Fitting a nanobody to the helical face of a coil containing protein

How does a binder cover a greasy patch while also satisfying the charged and polar groups beside it? That was the problem posed by our target, a coil containing protein whose helices presented phenylalanine, isoleucine and methionine next to glutamate, glutamine and lysine. Nonpolar side chains generally benefit from burial, whereas polar ones need partners to replace the water they lose.

The target sequence was: MNALQIAANPTFQAIAIQEALETLSSDTGIAVTALIEQFPRNLKLQTRVAEMVAKAAEVMAESLNK

The starting binder, a nanobody of 119 residues, was: DVQLVESGGGLVQAGGSLRLSCAASGFTFSKYAMYWGRQAPGKGREWVSGISYNGDVTYYADSVKGRFTISRDNAKNTLYLQMNNLKPEDTALYYCARPAGMTSDDIYWGQGTQVTVSS

All the complexes were modelled, and every outcome is a prediction drawn from them, with nothing measured. Numbering runs sequentially along each chain and follows no antibody scheme.

At the start, the binder's CDR1 loop met target E19 and M60, while CDR2 lay along the target from N9 to E22. In CDR3, M102 reached across the helices and D105 formed a salt bridge with target K55. Framework residues R45, W47 and W109 covered target M60, S63 and L64. Each round applied substitutions to the baseline, meaning the best design up to that point.

The first round paired Y32R in CDR1 with T103Q in CDR3. The tyrosine had only grazed target E19, and the threonine had grazed target T23. The variant ranked higher and became the baseline. R32 formed a salt bridge with E19, while Q103 just reached target R48. The new charge pair seemed the likelier source of the gain, although the substitutions were not tested separately.

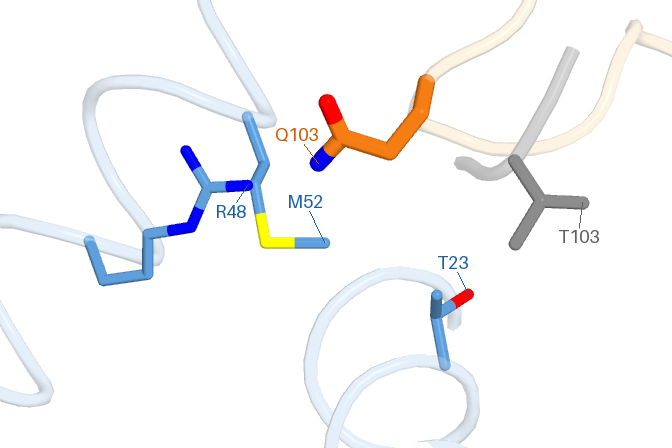
Binder T103Q near target T23, R48 and M52, with the old side chain in gray, the new one in orange and target residues in blue. The close-ups each come from a single predicted structure, whose polar contacts are dashed; the discussion ignores those that don't recur across predictions.

Next came R32N and Y35V, both in CDR1. The arginine had held that salt bridge, and the tyrosine had rested against target M60. Predicted affinity was far lower, and the baseline stood. The binder could no longer be placed on the target with confidence. Losing a charge partner, losing aromatic bulk, or both could have been responsible.

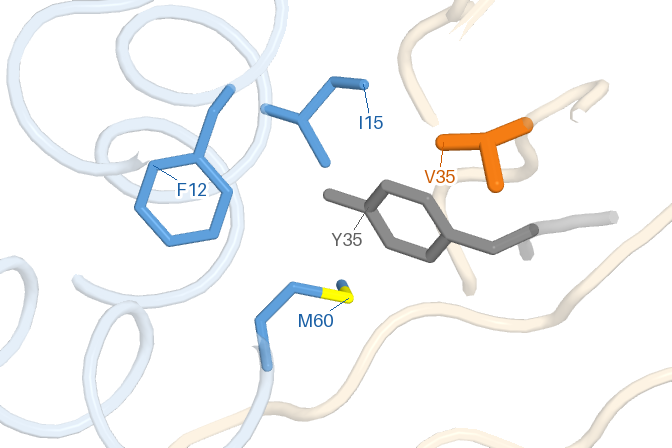
Binder Y35V with target F12, I15 and M60.

Round three combined V57S in CDR2 with Q103S. The valine had packed against target T11, A14 and I15, while the glutamine had brushed target R48. The ranking hardly moved, so neither was kept. S57 only skimmed A14, and S103 had no lasting partner. New hydrogen bonds from the framework to the backbone of target L64 and K66 may have offset contacts lost elsewhere.

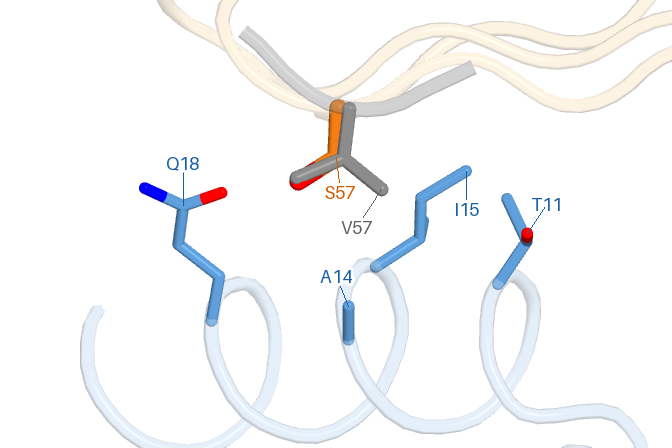
Binder V57S with target T11, A14, I15 and Q18.

Round four tried Y53E in CDR2 and P99N in CDR3. In the baseline, the tyrosine lightly touched target Q18 and E22, and the proline lightly touched target E19. Predicted affinity was about the same, and the pair was set aside. N99 hydrogen-bonded to E19, and E53 lay against Q18 and E19. However, E53 also brought its negative charge close to E22, and repulsion may have cancelled any benefit.

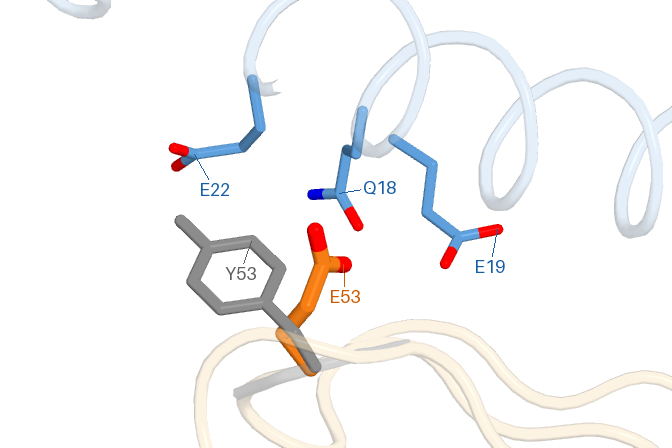
Binder Y53E beside target Q18, E19 and E22.

In round five, T58S removed a methyl group from a CDR2 residue that scarcely reached target T11. The design ranked level with the baseline, which stayed. Serine made the same faint contact, suggesting that the methyl had contributed little.

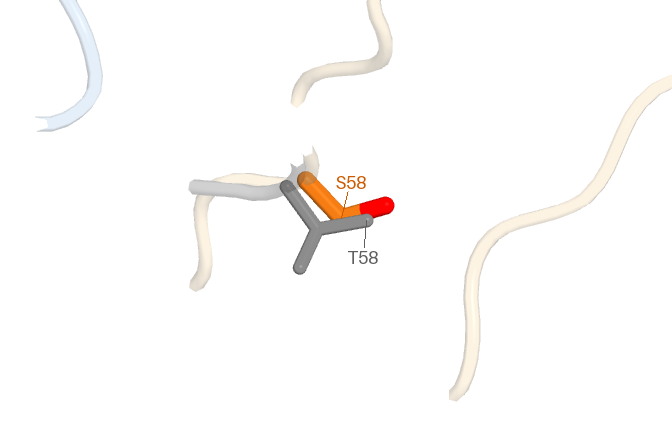
A close view of binder T58S.

Round six, D106E, lengthened a CDR3 side chain that had no consistent contact with the target. It was predicted to leave binding essentially unchanged and was not adopted. Even with its longer reach, glutamate found no steady partner.

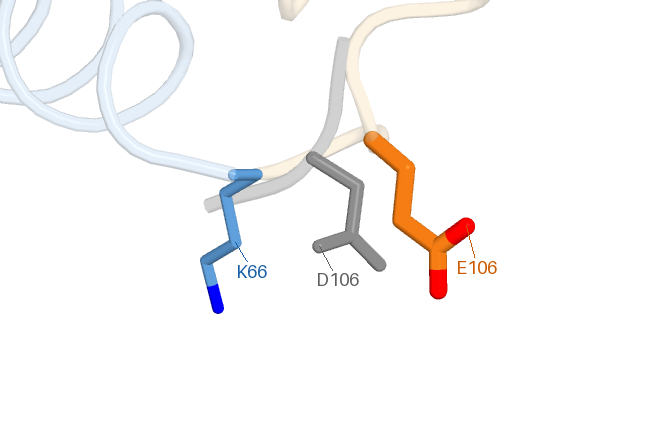
Binder D106E with target K66.

Round seven made S104T, also in CDR3, where serine had grazed target V59. The ranking was similar, and the serine stayed. Threonine made no persistent contact. Elsewhere, binder W47 gained packing against target F12, and binder Y59 took over from V57 against target T11, apparently an even trade.

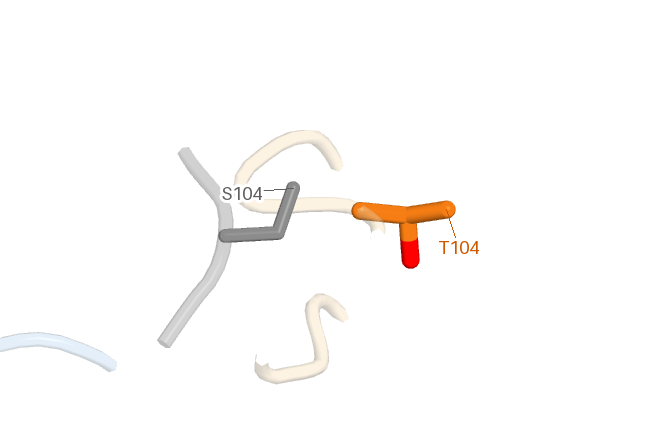
Binder S104T, with the old binder laid onto the new pose.

Round eight exchanged one positive side chain for another through K31R in CDR1. The lysine had made glancing contact with target E19. Predicted affinity barely shifted, and the baseline was retained. Arginine brushed target E19 and E22 without forming a salt bridge, so merely lying near acidic residues seemed to bring no advantage.

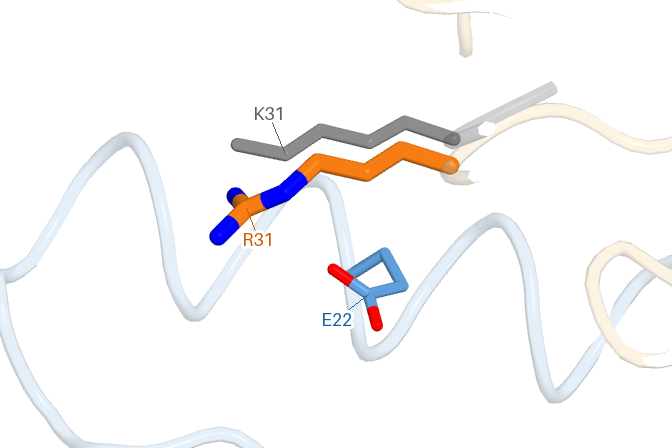
Binder K31R with target E22.

Round nine introduced A33Y in CDR1 and G50V in CDR2. The alanine had packed against target E19 and hydrogen-bonded to it through its backbone, while the glycine had just touched target I15. The variant ranked far lower and was discarded. No reliable pose emerged. Both substitutions added bulk where small residues lay close to the helix, making crowding plausible at either position.

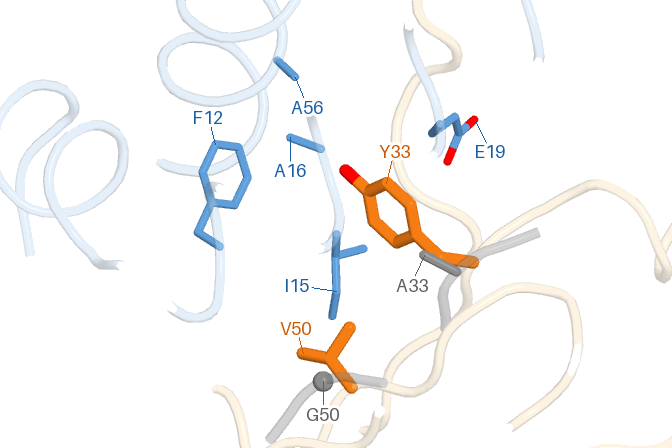
Binder A33Y and G50V among target F12, I15, A16, E19 and A56.

Round ten joined Y35L with N54Y in CDR2. Y35 had leaned on target M60, and N54 had skimmed target Q18. Together they were predicted to impair binding severely, and both were dropped. The modelled complex was too uncertain to interpret. As in round two, a smaller aliphatic residue had replaced the ring at position 35, hinting that the ring mattered, though each time a second substitution clouded the comparison.

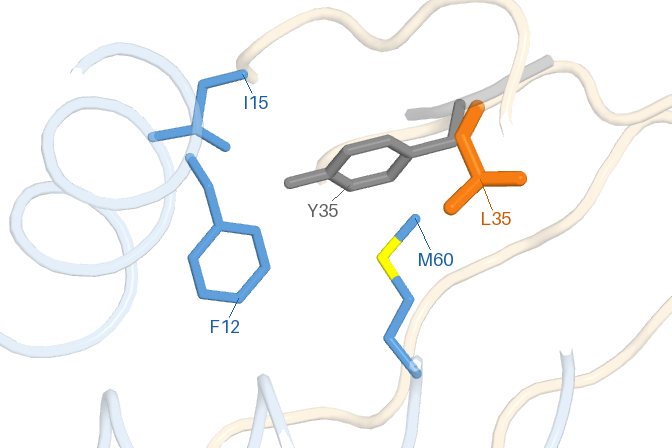
Binder Y35L with target F12, I15 and M60.

Round eleven joined Y35W with P99L. The tyrosine had packed against target M60, and the proline had marginal contact with target E19. Predicted affinity was far higher, and this design became the baseline. W35 spanned target F12, I15 and M60, and L99 also met M60. Nearby packing shifted, with binder M102 exchanging target T23 for A16. The broad indole and the leucine probably covered the nonpolar surface between the helices more completely, although their shares of the gain could not be separated.

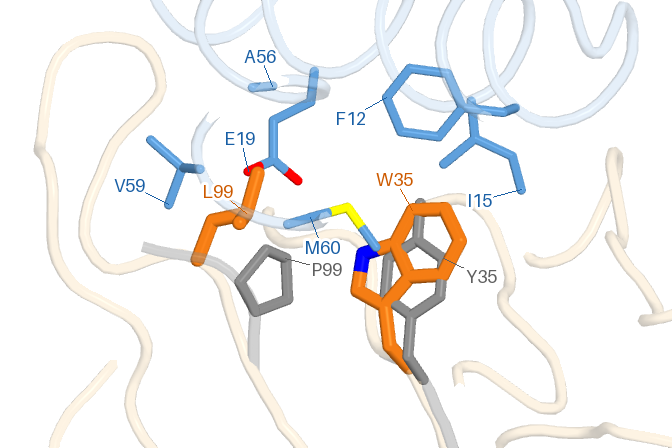
Binder Y35W and P99L among target F12, I15, E19, A56, V59 and M60.

Round twelve tested S52H alone, at a CDR2 serine that hydrogen-bonded to target Q18. It ranked far lower, and serine was retained. Histidine packed against target I15 and Q18, but the hydrogen bond was gone. The position apparently suited a small hydroxyl group, for which extra packing by a ring was poor compensation.

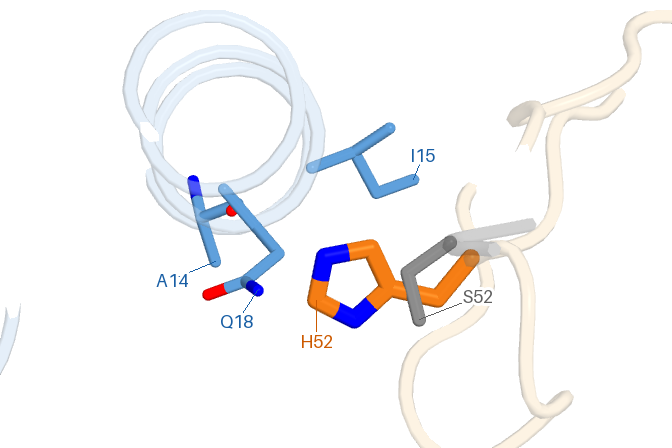
Binder S52H beside target A14, I15 and Q18.

Round thirteen brought Y59D in CDR2 together with D106F. The tyrosine had lain against target N9 and T11, and the aspartate now grazed target V59. Predicted affinity was comparable, so the baseline held. D59 hydrogen-bonded to N9 and still packed against T11, while F106 remained on the fringe of V59. Both positions seemed tolerant of quite different chemistry.

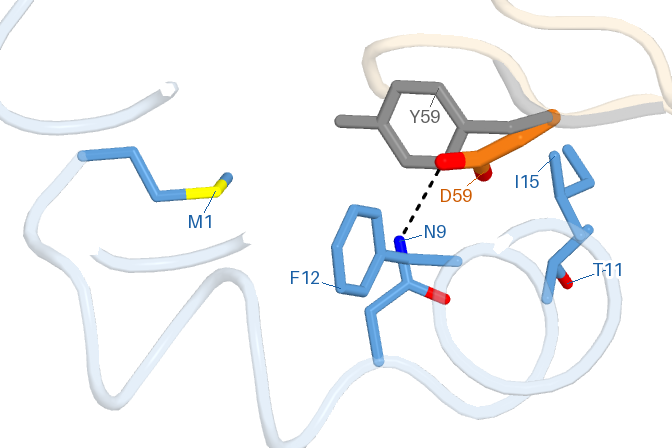
Binder Y59D with target M1, N9, T11, F12 and I15.

Round fourteen made W35Y and L99F. The tryptophan had covered target F12, I15 and M60, and the leucine had shared M60. The pair was predicted to impair binding and was not carried forward. F99 reached target A56, V59 and M60, but Y35 kept only M60, and binder A33 lost its backbone hydrogen bond to target E19. A larger ring at position 99 apparently could not replace the reach of tryptophan, and may itself have disturbed the fit.

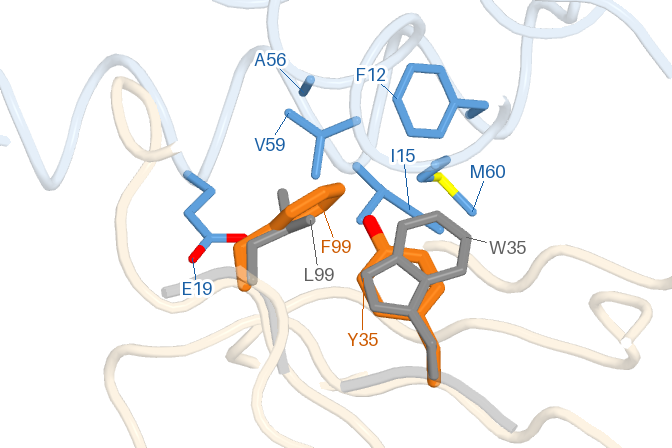
Binder W35Y and L99F among target F12, I15, E19, A56, V59 and M60.

Round fifteen placed S52Y and Y59R in CDR2. The serine had hydrogen-bonded to target Q18, and the tyrosine had covered target N9 and T11. Predicted affinity was much lower, and both were rejected. Without a trustworthy pose, contacts could not explain the drop. Bulk at position 52 was a reasonable suspect after the histidine result, but the arginine could not be cleared.

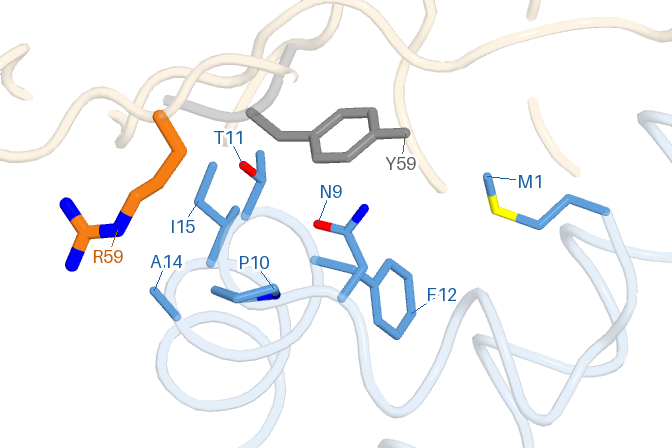
Binder Y59R with target residues including N9, T11, F12 and I15.

Round sixteen tested M102N. The methionine had nestled among target A16, E19, A20, M52 and A56. The design ranked lower, so methionine stayed. Asparagine held no steady contact, and neighboring binder Q103 lost its packing against M52. A long, flexible, nonpolar side chain could bridge the helices here, whereas a short amide probably lacked both the reach and the right chemistry.

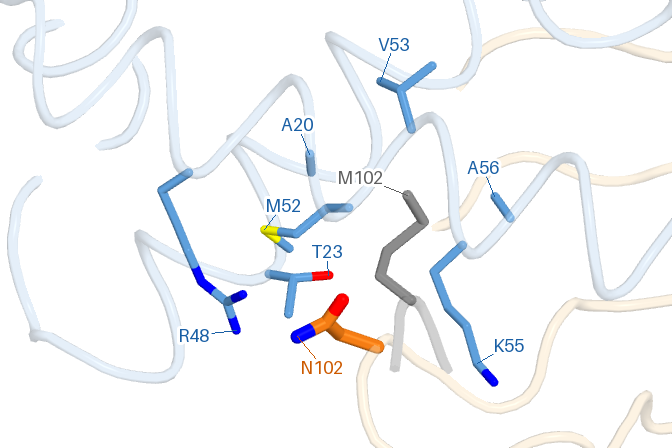
Binder M102N with target residues including A20, T23, M52 and A56.

Round seventeen combined I51H and V57I in CDR2. I51 had scarcely met target I15, while V57 had packed against target A14 and I15. The variant ranked about equally and was not taken up. Both new residues reproduced the old contacts, which may explain the indifference. Added framework contacts with target M1 and S63 brought no evident net benefit.

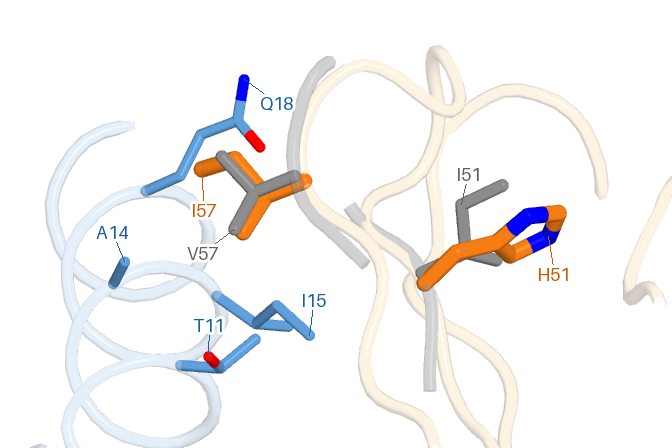
Binder I51H and V57I with target T11, A14, I15 and Q18.

Round eighteen tested Y53T, where the tyrosine now rested against target Q18. The substitution was predicted to improve binding and entered the baseline. Threonine hydrogen-bonded to Q18 and packed against target E19. Binder K31 gained a hydrogen bond to target S26, and binder A33 and S52 gained packing, though some was lost elsewhere, including that of binder L99 against target M60. The compact hydroxyl side chain probably let the loops settle against this polar stretch.

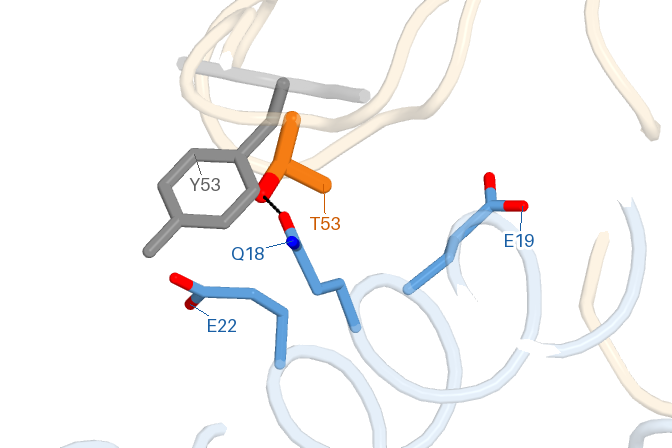
Binder Y53T beside target Q18, E19 and E22.

Round nineteen paired R32Y with L99T. The arginine had formed its salt bridge with target E19, and the leucine now lay against target A56 and V59. Predicted affinity was lower, and the baseline remained. Y32 only brushed E19, while T99 hydrogen-bonded to it. That neutral bond seemingly did not repay the combined loss of a charge pair and nonpolar packing.

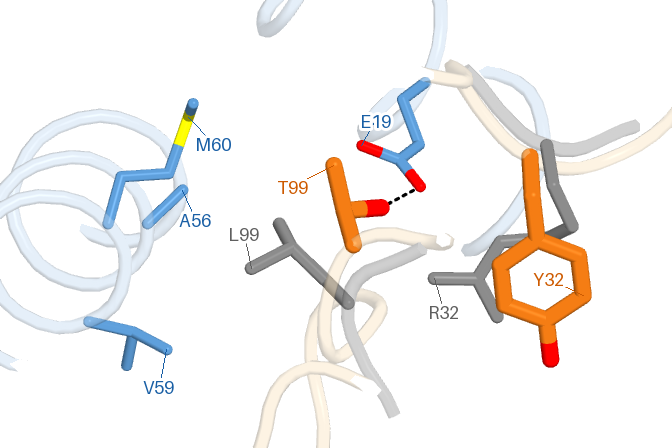
Binder R32Y and L99T among target E19, A56, V59 and M60.

The best design overall was therefore the one from round eighteen, carrying Y32R, Y35W, Y53T, P99L and T103Q. It ranked far higher than the starting nanobody, and its interface was predicted with confidence.

Its sequence was: DVQLVESGGGLVQAGGSLRLSCAASGFTFSKRAMWWGRQAPGKGREWVSGISTNGDVTYYADSVKGRFTISRDNAKNTLYLQMNNLKPEDTALYYCARLAGMQSDDIYWGQGTQVTVSS

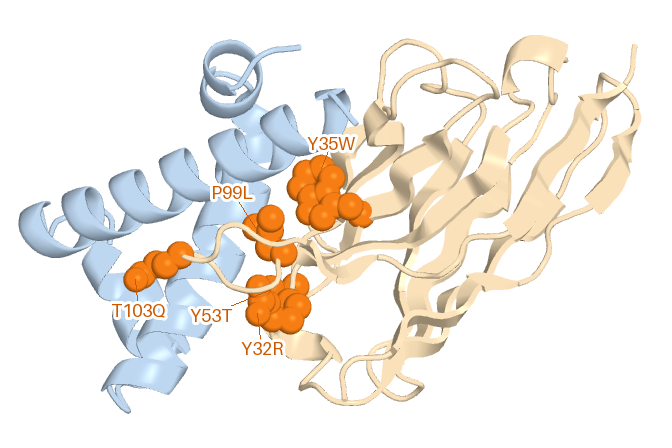
The whole final complex, with the target in pale blue, the binder in pale orange and side chains that differ from the start as orange spheres.

So what did this target want from a binder? Over its nonpolar surface, the predictions favored tryptophan at binder position 35, spanning target F12, I15 and M60, together with leucine at 99 against target A56 and V59. They also favored a long nonpolar side chain at binder position 102, reaching target A20 and M52. Framework R45, W47 and W109 completed the cover around target M60, S63 and L64, though they were never varied.

Along the polar stretch, the favored designs met target E19 with arginine at binder position 32 and the backbone of binder A33. They met target Q18 with small hydroxyl side chains at binder positions 52 and 53, joined by binder D56. The salt bridge from binder D105 to target K55 was retained but untested. Single substitutions supported the choices at 52, 53 and 102, whereas those at 32, 35 and 99 rested on paired changes.

The predictions argued against bulk at binder position 52 and a short polar residue at 102, and, less directly, against aliphatic replacements at 35 or enlarging 33 and 50 together. Substitutions at 31, 51, 57, 58, 104 and 106 made little difference. Overall, they favored broad nonpolar side chains between the helices, a positive charge at target E19, and compact hydrogen-bonding partners around target Q18.